# Designing a minibinder against LexA

The target was the SOS regulatory protein LexA from Actinomycetes.

Target sequence: MAPSPPAERQQPFLTAEENFEEALTLPASLVGHGDFFTLRVRGDSMIEAAICDGDIVVVRRQPTADNGAIVAAMLDGEATVKVLQVTDGHVRLLPRNPHYPPVDADDATILGLVVSILRRLR

Starting binder: MADSLRIRITYDDDRFEAVADSDSDDLTLDPKRVDLTDGDDDDARFRYVFRVRIGDDLWELRFDPDNLRDDDTLELSLRVE

Co-folded model of the target and the binder:
């Protein structure tokens, strides 16, 4: 898993945490027929897609995804989880929280597709 | 030694199978698919749910059925501290 810079931005993005002393570790590169990795969600930009602060998202590594998919993407040196929008050749990353604006993301790199969410309830 | 939990998820032809194995005596698996919304709205994308109890901790694993491939096998190893 590549480290991400732990930075707060003026725009409210969901960012991956670099903290590796957390109790949960997923060895996604050894899982089945996929190359998977995990990110810990920080923030609430995806709350209306039921992805909450503290959740662990499981991502299948792939360079592309369909329009409307929930992806992990690298933008401005940070990993983020958003809905992918590709319209007329332009890429945008859409939050699922009305308090956050869409972000123009033609320079984003798709890290992969979010396939699963792991959440500690207690 | 840290507890570990291995979950293998297989999805094929609308059949859902989950197998969980753990070093912990406190493991309780609820293997049923749990539909959290009967009327499903667009925001309920991750609606296939597994819940696993390890000791006093309850964990929830959710999947988007549209993102599962027929031969997907997801194996997760959790270290609990």
């Amino acid at each position: 898993m590549a480290p991400s810079p732990p930075a707060e931005r003026q725009q409210p993005f969901l960012t991956a945490e670099e903290n590796f002393e957390e109790a949960l570790t997923l060895p996604a590169s050894l899982v089945g027929h996929g190359d998977f990795f995990t990110l810990r969600v920080r923030g609430d930009s995806m709350i209306e897609a039921a992805i909450c602060d503290g959740d662990i998202v499981v991502v299948r590594r792939q360079p592309t995804a369909d329009n409307g998919a929930i992806v992990a993407a690298m933008l401005d040196g940070e990993a983020t989880v958003k809905v992918l929008q590709v319209t007329d050749g332009h890429v945008r990353l859409l939050p699922r929280n009305p308090h956050y604006p869409p972000v123009d993301a033609d320079d984003a790199t798709i890290l992969g597709l979010v396939v699963s969410i792991l959440r500690r309830l207690r | 030694m840290a507890d570990s939990l291995r979950i293998r998820i297989t999805y094929d032809d609308d059949r859902f199978e989950a197998v969980a194995d753990s070093d912990s005596d406190d493991l309780t698996l609820d293997p049923k698919r749990v539909d959290l919304t009967d009327g499903d709205d667009d925001d309920a994308r991750f609606r296939y749910v597994f819940r696993v109890r390890i000791g006093d901790d309850l964990w929830e694993l959710r999947f988007d059925p549209d993102n599962l491939r027929d031969d997907d096998t997801l194996e997760l190893s959790l270290r609990v501290e």

Every structure and binding outcome here came from computation, and none was measured.

## The strand and loop contacts

Step 1 evaluated p.Asp71Gly, p.Leu76Phe and p.Ser77Arg, and the result was a predicted tighter binder than the starting design. Leu76 had rested against the target's Val58, whereas the larger Phe76 reached its Leu118, a contact that the binder's Leu78 lost. Position 77 stayed against target Pro27, and position 71 still only grazed target His33. An aromatic ring plausibly suited this hydrophobic surface, although no change was tested alone. All three were kept, forming the working design.

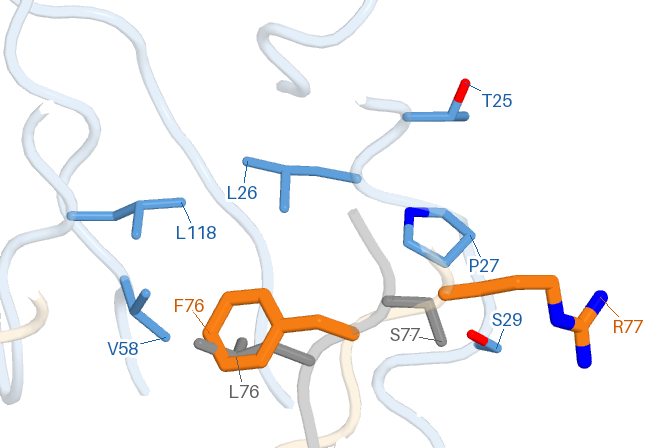
The changes p.Leu76Phe and p.Ser77Arg near target Pro27, Val58 and Leu118, with old side chains gray, new ones orange and target residues blue. Here and below, any dashes link polar atoms that lie close in one sampled model; the text counts only contacts that most of the models share.

Once p.Asp43Phe, p.Leu68Arg and p.Arg77Lys were in the sequence in step 2, predicted affinity was lower. Lys77 gave up the contact with target Pro27, Arg68 found no lasting partner, and Phe43 merely brushed target Glu48. The binder's loop residues Asn67 and Arg69 also stopped packing against target Val115 and Arg60, respectively. These scattered losses may have added up, and the changes were dropped.

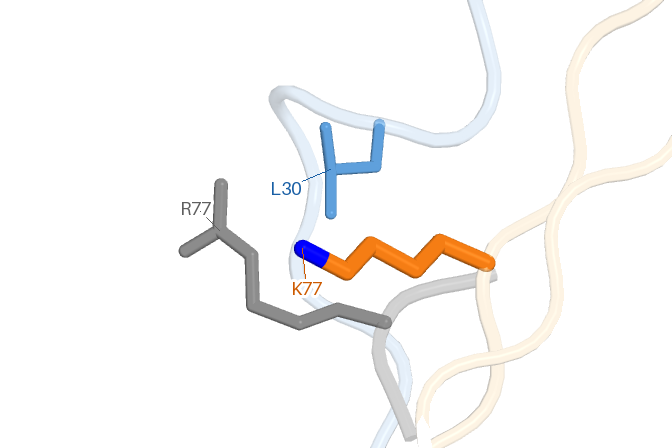
The change p.Arg77Lys near target Leu30, with the old binder superimposed on the new pose.

Step 3 assessed p.Glu75Ser, and the binder was predicted to perform like the working design. The pose shifted, and faint contacts with target Ser29 to Val31 gave way to equally faint ones with Ala23 to Thr25. The glutamate's charge apparently contributed little on this strand. The change was not kept.

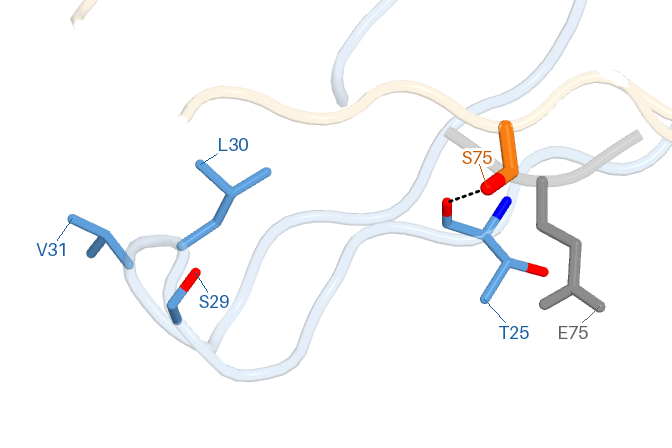
The change p.Glu75Ser beside target Thr25, Ser29, Leu30 and Val31.

With p.Ile54Phe, p.Phe63Tyr and p.Glu75Met in step 4, predicted binding stayed put. Position 54 remained off the interface, Met75 only skimmed the target, and Tyr63 sat more loosely on target Ser116 than Phe63 had. Meanwhile, the binder's Leu61 gained contact with Ser116, and its Glu81 formed a salt bridge with target Arg120. Gains and losses may have cancelled, and the working design stood.

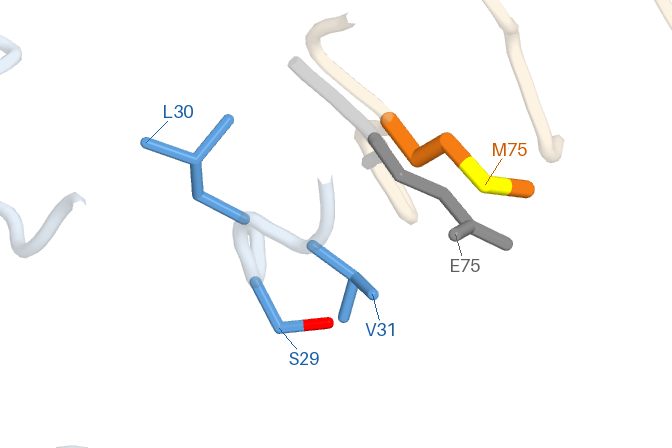
The change p.Glu75Met beside target Ser29, Leu30 and Val31.

Step 5 evaluated p.Phe46Tyr, giving a binder predicted to be about as tight as the working design. In a binder loop, Phe46 lay against target Ile70 and the strand from Val114 to Ile117. Tyrosine preserved most of this packing, lost Ser116 and added a hydrogen bond to the Val114 backbone. The pose shifted, with contacts both gained and lost elsewhere. The site evidently accepted either ring, and phenylalanine stayed.

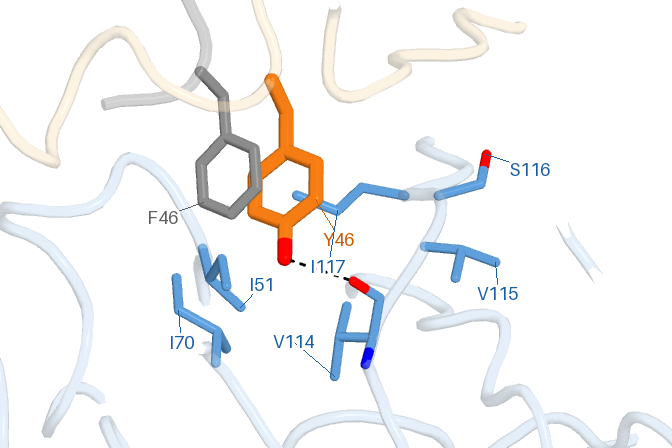
The change p.Phe46Tyr among target Ile51, Ile70 and Val114 to Ile117.

Once p.Ile7Val and p.Arg62Thr were introduced in step 6, predicted affinity was essentially unchanged. Position 7 lay away from the target. Thr62 removed a positive charge near target Arg119, kept the backbone pairing with Ile117 and added a backbone hydrogen bond to Ser116. The binder's Arg69 gained a hydrogen bond to target Gln62, but its Phe46 lost target Ile70. Relieving the likely repulsion brought no net benefit, and neither change was retained.

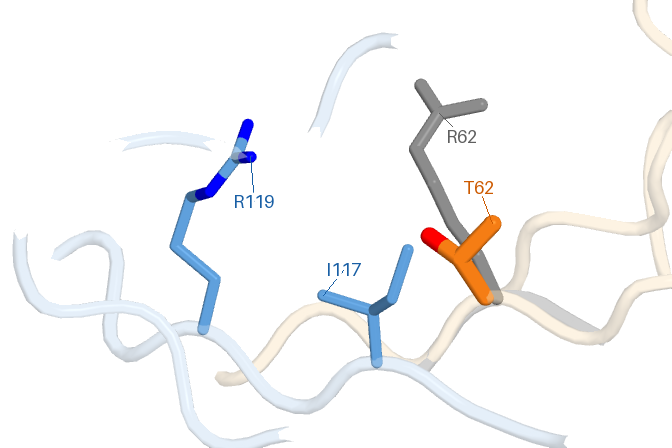
The change p.Arg62Thr beside target Ile117 and Arg119.

Step 7 assessed p.Phe16Leu, p.Thr73Val and p.Glu75Val, and the binder was predicted to outperform the working design. Thr73 had scarcely reached target His33 and Phe36, whereas Val73 nestled against target Val31. Val75 lightly touched target Leu26 and Pro27, and position 16 stayed off the interface. Elsewhere, the binder's Arg69 bonded to target Gln62, while Phe46 lost target Val115. Valine favors strands and suits a nonpolar neighbor, which may explain the gain, but the credit belonged to the set. All three were carried forward.

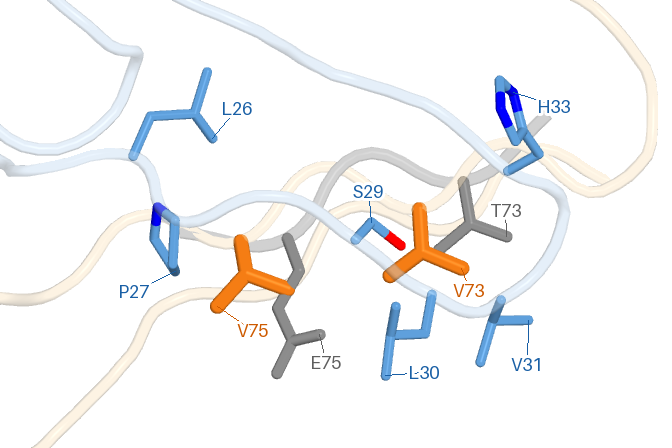
The changes p.Glu75Val and p.Thr73Val near target Leu26, Pro27, Val31 and His33.

With p.Glu81Asp in step 8, predicted binding held level. Neither acid made a persistent target contact from the binder's C-terminus, so shortening the side chain had little to disturb. Glu81 remained.

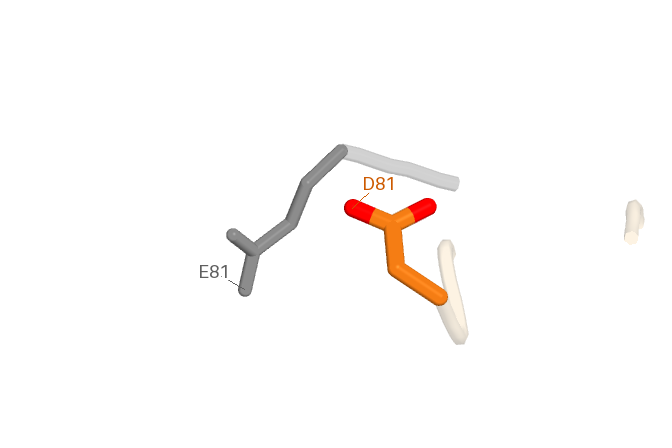
The change p.Glu81Asp, with the old binder superimposed on the new pose and no target residue close enough to draw.

Step 9 evaluated p.Phe46Thr and p.Leu68Glu, and the result was a predicted far looser binder than the working design. The variant could not be placed reliably on the target, leaving its contacts unknown. Phe46 had covered target Ile51, Ile70, Val114, Ser116 and Ile117, whereas Leu68 had only grazed the surface. A small, polar threonine could hardly replace that ring, making it the likelier cause, though the new charge at 68 may have contributed. Both were discarded.

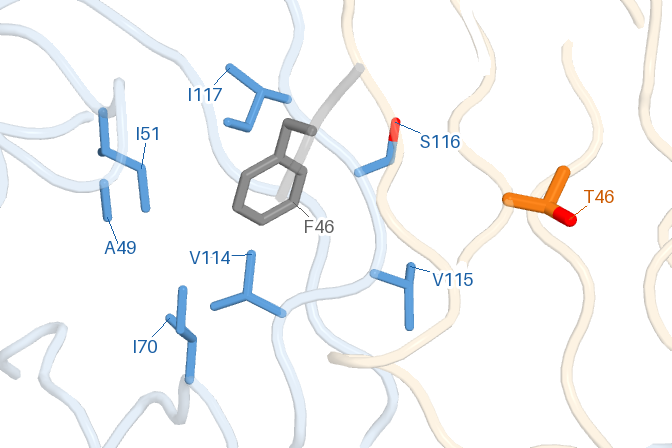
The change p.Phe46Thr near target Ile51, Ile70 and Val114 to Ile117, with the variant superimposed on the earlier design's pose.

## Along the target's Ser116 to Leu121 strand

Once p.Leu58Ala was in place in step 10, predicted affinity was higher. Like leucine, alanine paired through its backbone with target Leu121 and lay against that residue. The binder's Phe46 regained target Val115 but lost Ile51. The contacts did not explain the gain, although this single change showed that a bulky side chain was unnecessary here. Ala58 joined the working design.

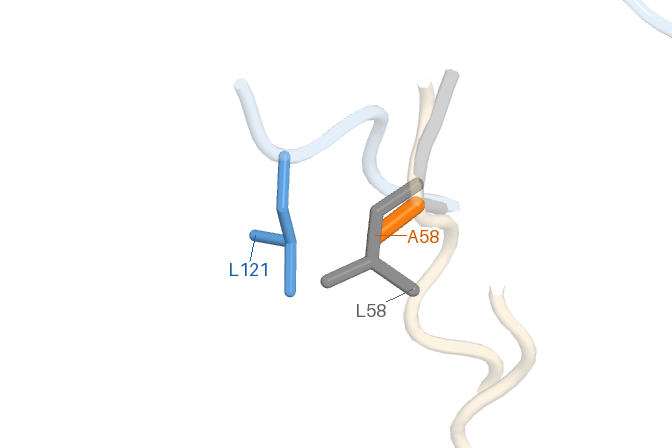
The change p.Leu58Ala beside target Leu121.

Step 11 assessed p.Trp59Phe, p.Arg62Thr and p.Leu74Ile, and the binder was predicted to underperform the working design by a wide margin. Trp59 had spanned target Leu118, Arg119 and Arg120, and the smaller Phe59 lost Arg119. Ile74 kept target Phe36 but lost Val58, while Thr62 preserved the backbone bonds. The binder's Phe46 and Phe76 also lost target Val115 and Leu118, respectively. Thinner hydrophobic packing was a plausible cause, and the set was dropped.

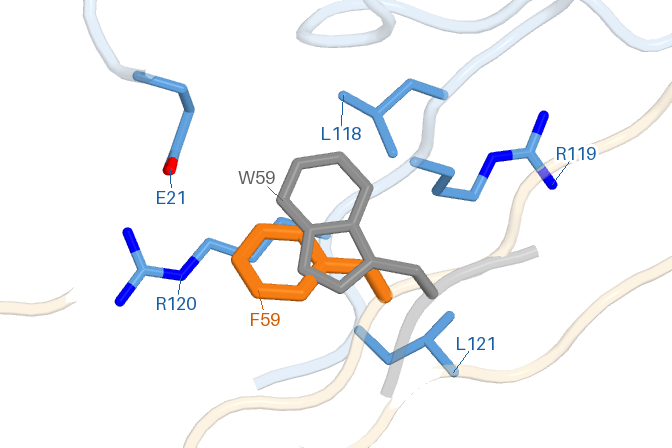
The change p.Trp59Phe near target Leu118 to Leu121, with the old binder superimposed on the new pose.

With p.Arg62Thr and p.Arg79Glu in step 12, predicted binding stayed where it was. Thr62 again maintained the backbone bonds, and Glu79 just reached target Arg120, where arginine had made no stable contact. Both changes looked electrostatically favorable beside this arginine-rich strand. However, the binder's Glu60 lost its salt bridge to target Arg119 and Phe46 lost target Val115, perhaps offsetting any benefit. The pair was not adopted.

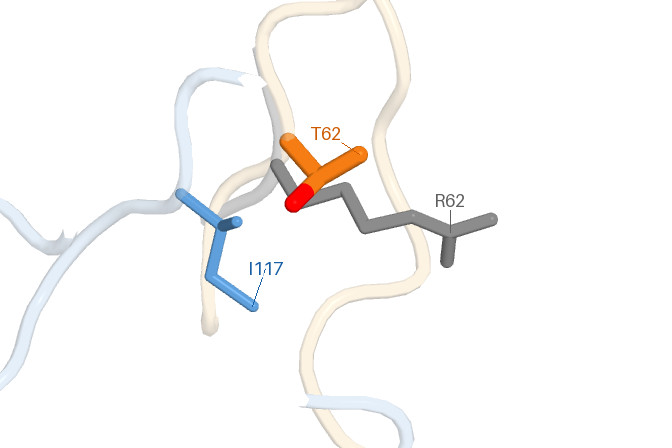
The change p.Arg62Thr beside target Ile117.

Step 13 evaluated p.Phe46Asp, p.Arg69Asp and p.Glu81Pro, producing a predicted much looser binder than the working design. Asp46 held none of the ring's contacts, as might be expected of a charge facing a largely nonpolar patch. Asp69 lost the hydrogen bond to target Gln62 and only brushed Arg60 despite their opposite charges, while Pro81 made no lasting contact. The pose shifted, and the binder's Glu60 lost its salt bridge. Suspicion again fell on position 46, without isolating it, and nothing was kept.

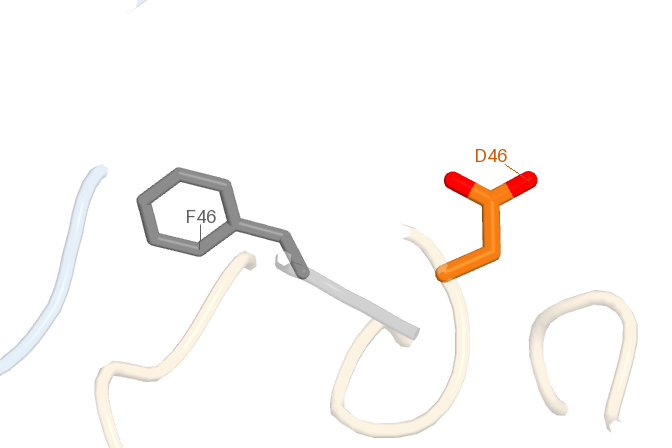
The change p.Phe46Asp, with the old binder superimposed on the new pose and no target residue close enough to draw.

## The paired strand and its flanking contacts

Once p.Leu74Ile and p.Arg79Glu were combined in step 14, predicted affinity was higher. Ile74 retained target Phe36 while giving up Val58, and Glu79 formed a hydrogen bond from its backbone to target Arg120. An acid plausibly suited that positive neighborhood, though no salt bridge appeared. Each change had occurred earlier in a set that brought no gain, so neither could be credited alone. The result did suggest that Ile74 was not the main problem in step 11. Both entered the working design.

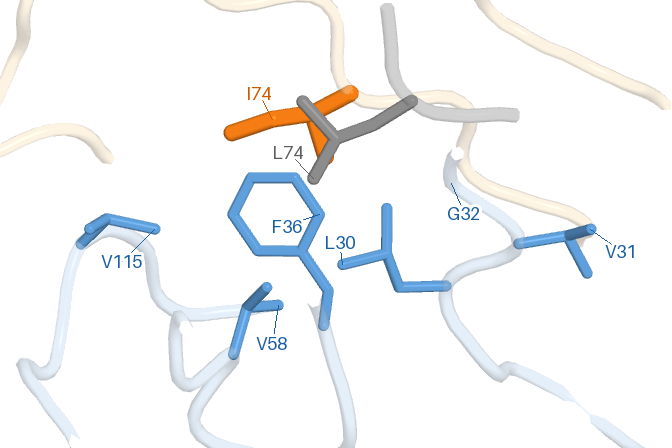
The change p.Leu74Ile near target Val31, Phe36, Val58 and Val115.

Step 15 assessed p.Ala44Pro and p.Arg62Thr, and the binder was predicted to fall short of the working design. Arg62 now lay against target Arg119 despite their like charges, and threonine lost that packing while keeping the backbone bonds. This might explain why a previously tolerated change accompanied a loss. Alternatively, Pro44, itself without a steady target contact, may have constrained the loop carrying Phe46. Both were set aside.

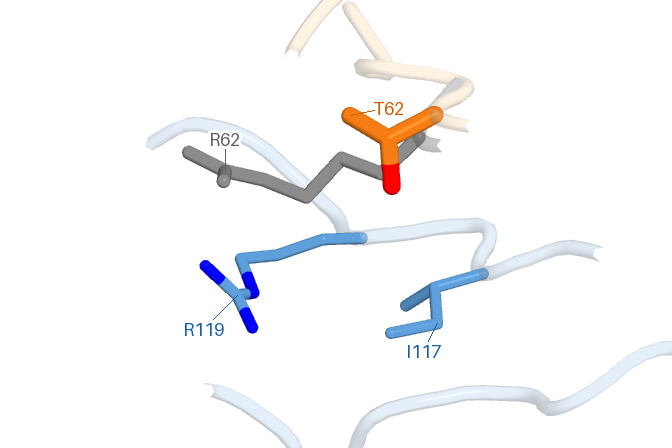
The change p.Arg62Thr next to target Ile117 and Arg119.

With p.Arg62Pro, p.Phe76Ser and p.Glu81Ala in step 16, predicted binding went down sharply. No trustworthy complex emerged. Proline lacks a backbone amide hydrogen and probably disrupted the strand pairing with target Ile117, while serine removed the ring that had covered target Val58 and Leu118. Either could have sufficed, whereas Glu81 had hardly engaged the target. The working design stood.

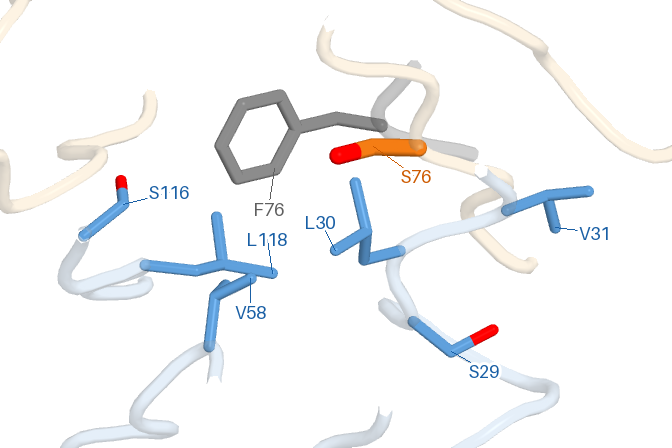
The change p.Phe76Ser near target Val31, Val58 and Leu118, with the variant superimposed on the earlier design's pose.

Step 17 evaluated p.Met1Asp, p.Asp12Ala and p.Arg62Thr, and the result was a predicted far looser binder than the working design. Positions 1 and 12 lay outside the interface. Thr62 again lost the packing against target Arg119, the binder's Glu60 lost its salt bridge to that residue, and its Arg45 came near the like-charged target Arg96. These differences did not clearly account for so large a fall. The changes were rejected.

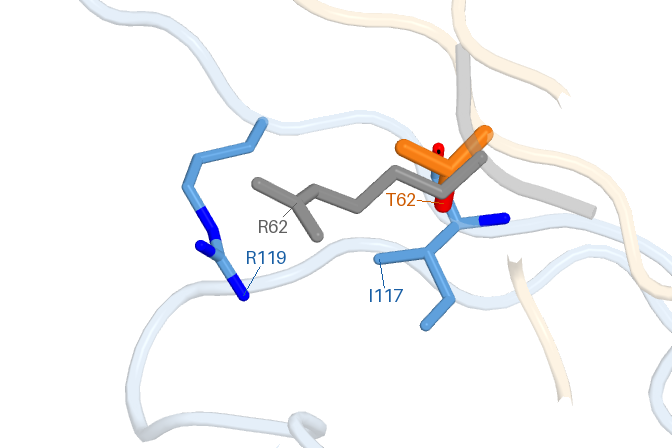
The change p.Arg62Thr with target Ile117 and Arg119 alongside.

Once p.Phe46Met, p.Asp57Trp and p.Asp72Tyr were in the sequence in step 18, predicted affinity was much lower. The variant had no dependable placement on the target. It lacked both the ring at 46 and the two aspartates that had formed salt bridges, Asp57 with target Arg120 and Asp72 with target Arg60. Their separate costs could not be resolved, and none of the changes was kept.

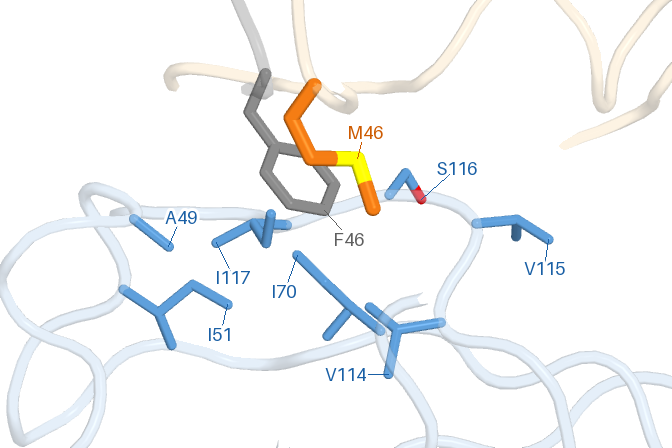
The change p.Phe46Met among target Ile51, Ile70 and Val114 to Ile117.

## The complex as a whole

The best design was the product of step 14, predicted to bind far better than the start and with a confidently modelled interface. It carried p.Phe16Leu, p.Leu58Ala, p.Asp71Gly, p.Thr73Val, p.Leu74Ile, p.Glu75Val, p.Leu76Phe, p.Ser77Arg and p.Arg79Glu.

Final binder: MADSLRIRITYDDDRLEAVADSDSDDLTLDPKRVDLTDGDDDDARFRYVFRVRIGDDAWELRFDPDNLRDGDVIVFRLEVE

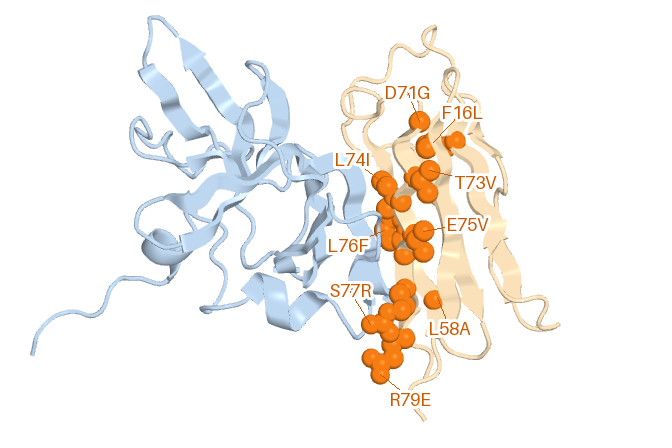
The whole final complex, with the target pale blue, the binder pale orange and side chains that differ from the start shown as orange spheres.

The predictions favored a binder strand paired with the target's, through backbone bonds from Ala58, Glu60 and Arg62 to target Leu121, Arg119 and Ile117. Alanine was preferred to leucine at 58, and arginine was the safer choice at 62 despite the neighboring positive charge.

They also favored aromatic cover for the target's hydrophobic surface: phenylalanine or tyrosine at 46 against Val114 and Ile117, tryptophan at 59 against Leu118 and Arg120, and phenylalanine at 76 against Val58 and Leu118. Branched nonpolar residues at 73 to 75 suited the region around target Val31 and Phe36, with Val75 finally pairing with the Val31 backbone, although position 75 also tolerated polar side chains.

Around this core, the favored design kept the acids Asp57, Glu60 and Asp72 opposite target Arg120, Arg119 and Arg60, and loop residues Asn67 and Arg69 bonded to target Val114 and Gln62. The predictions argued against losing the ring at 46 or 76, shrinking Trp59, placing proline in the paired strand or removing the salt bridges, with the caution that each of these was tested only alongside other changes.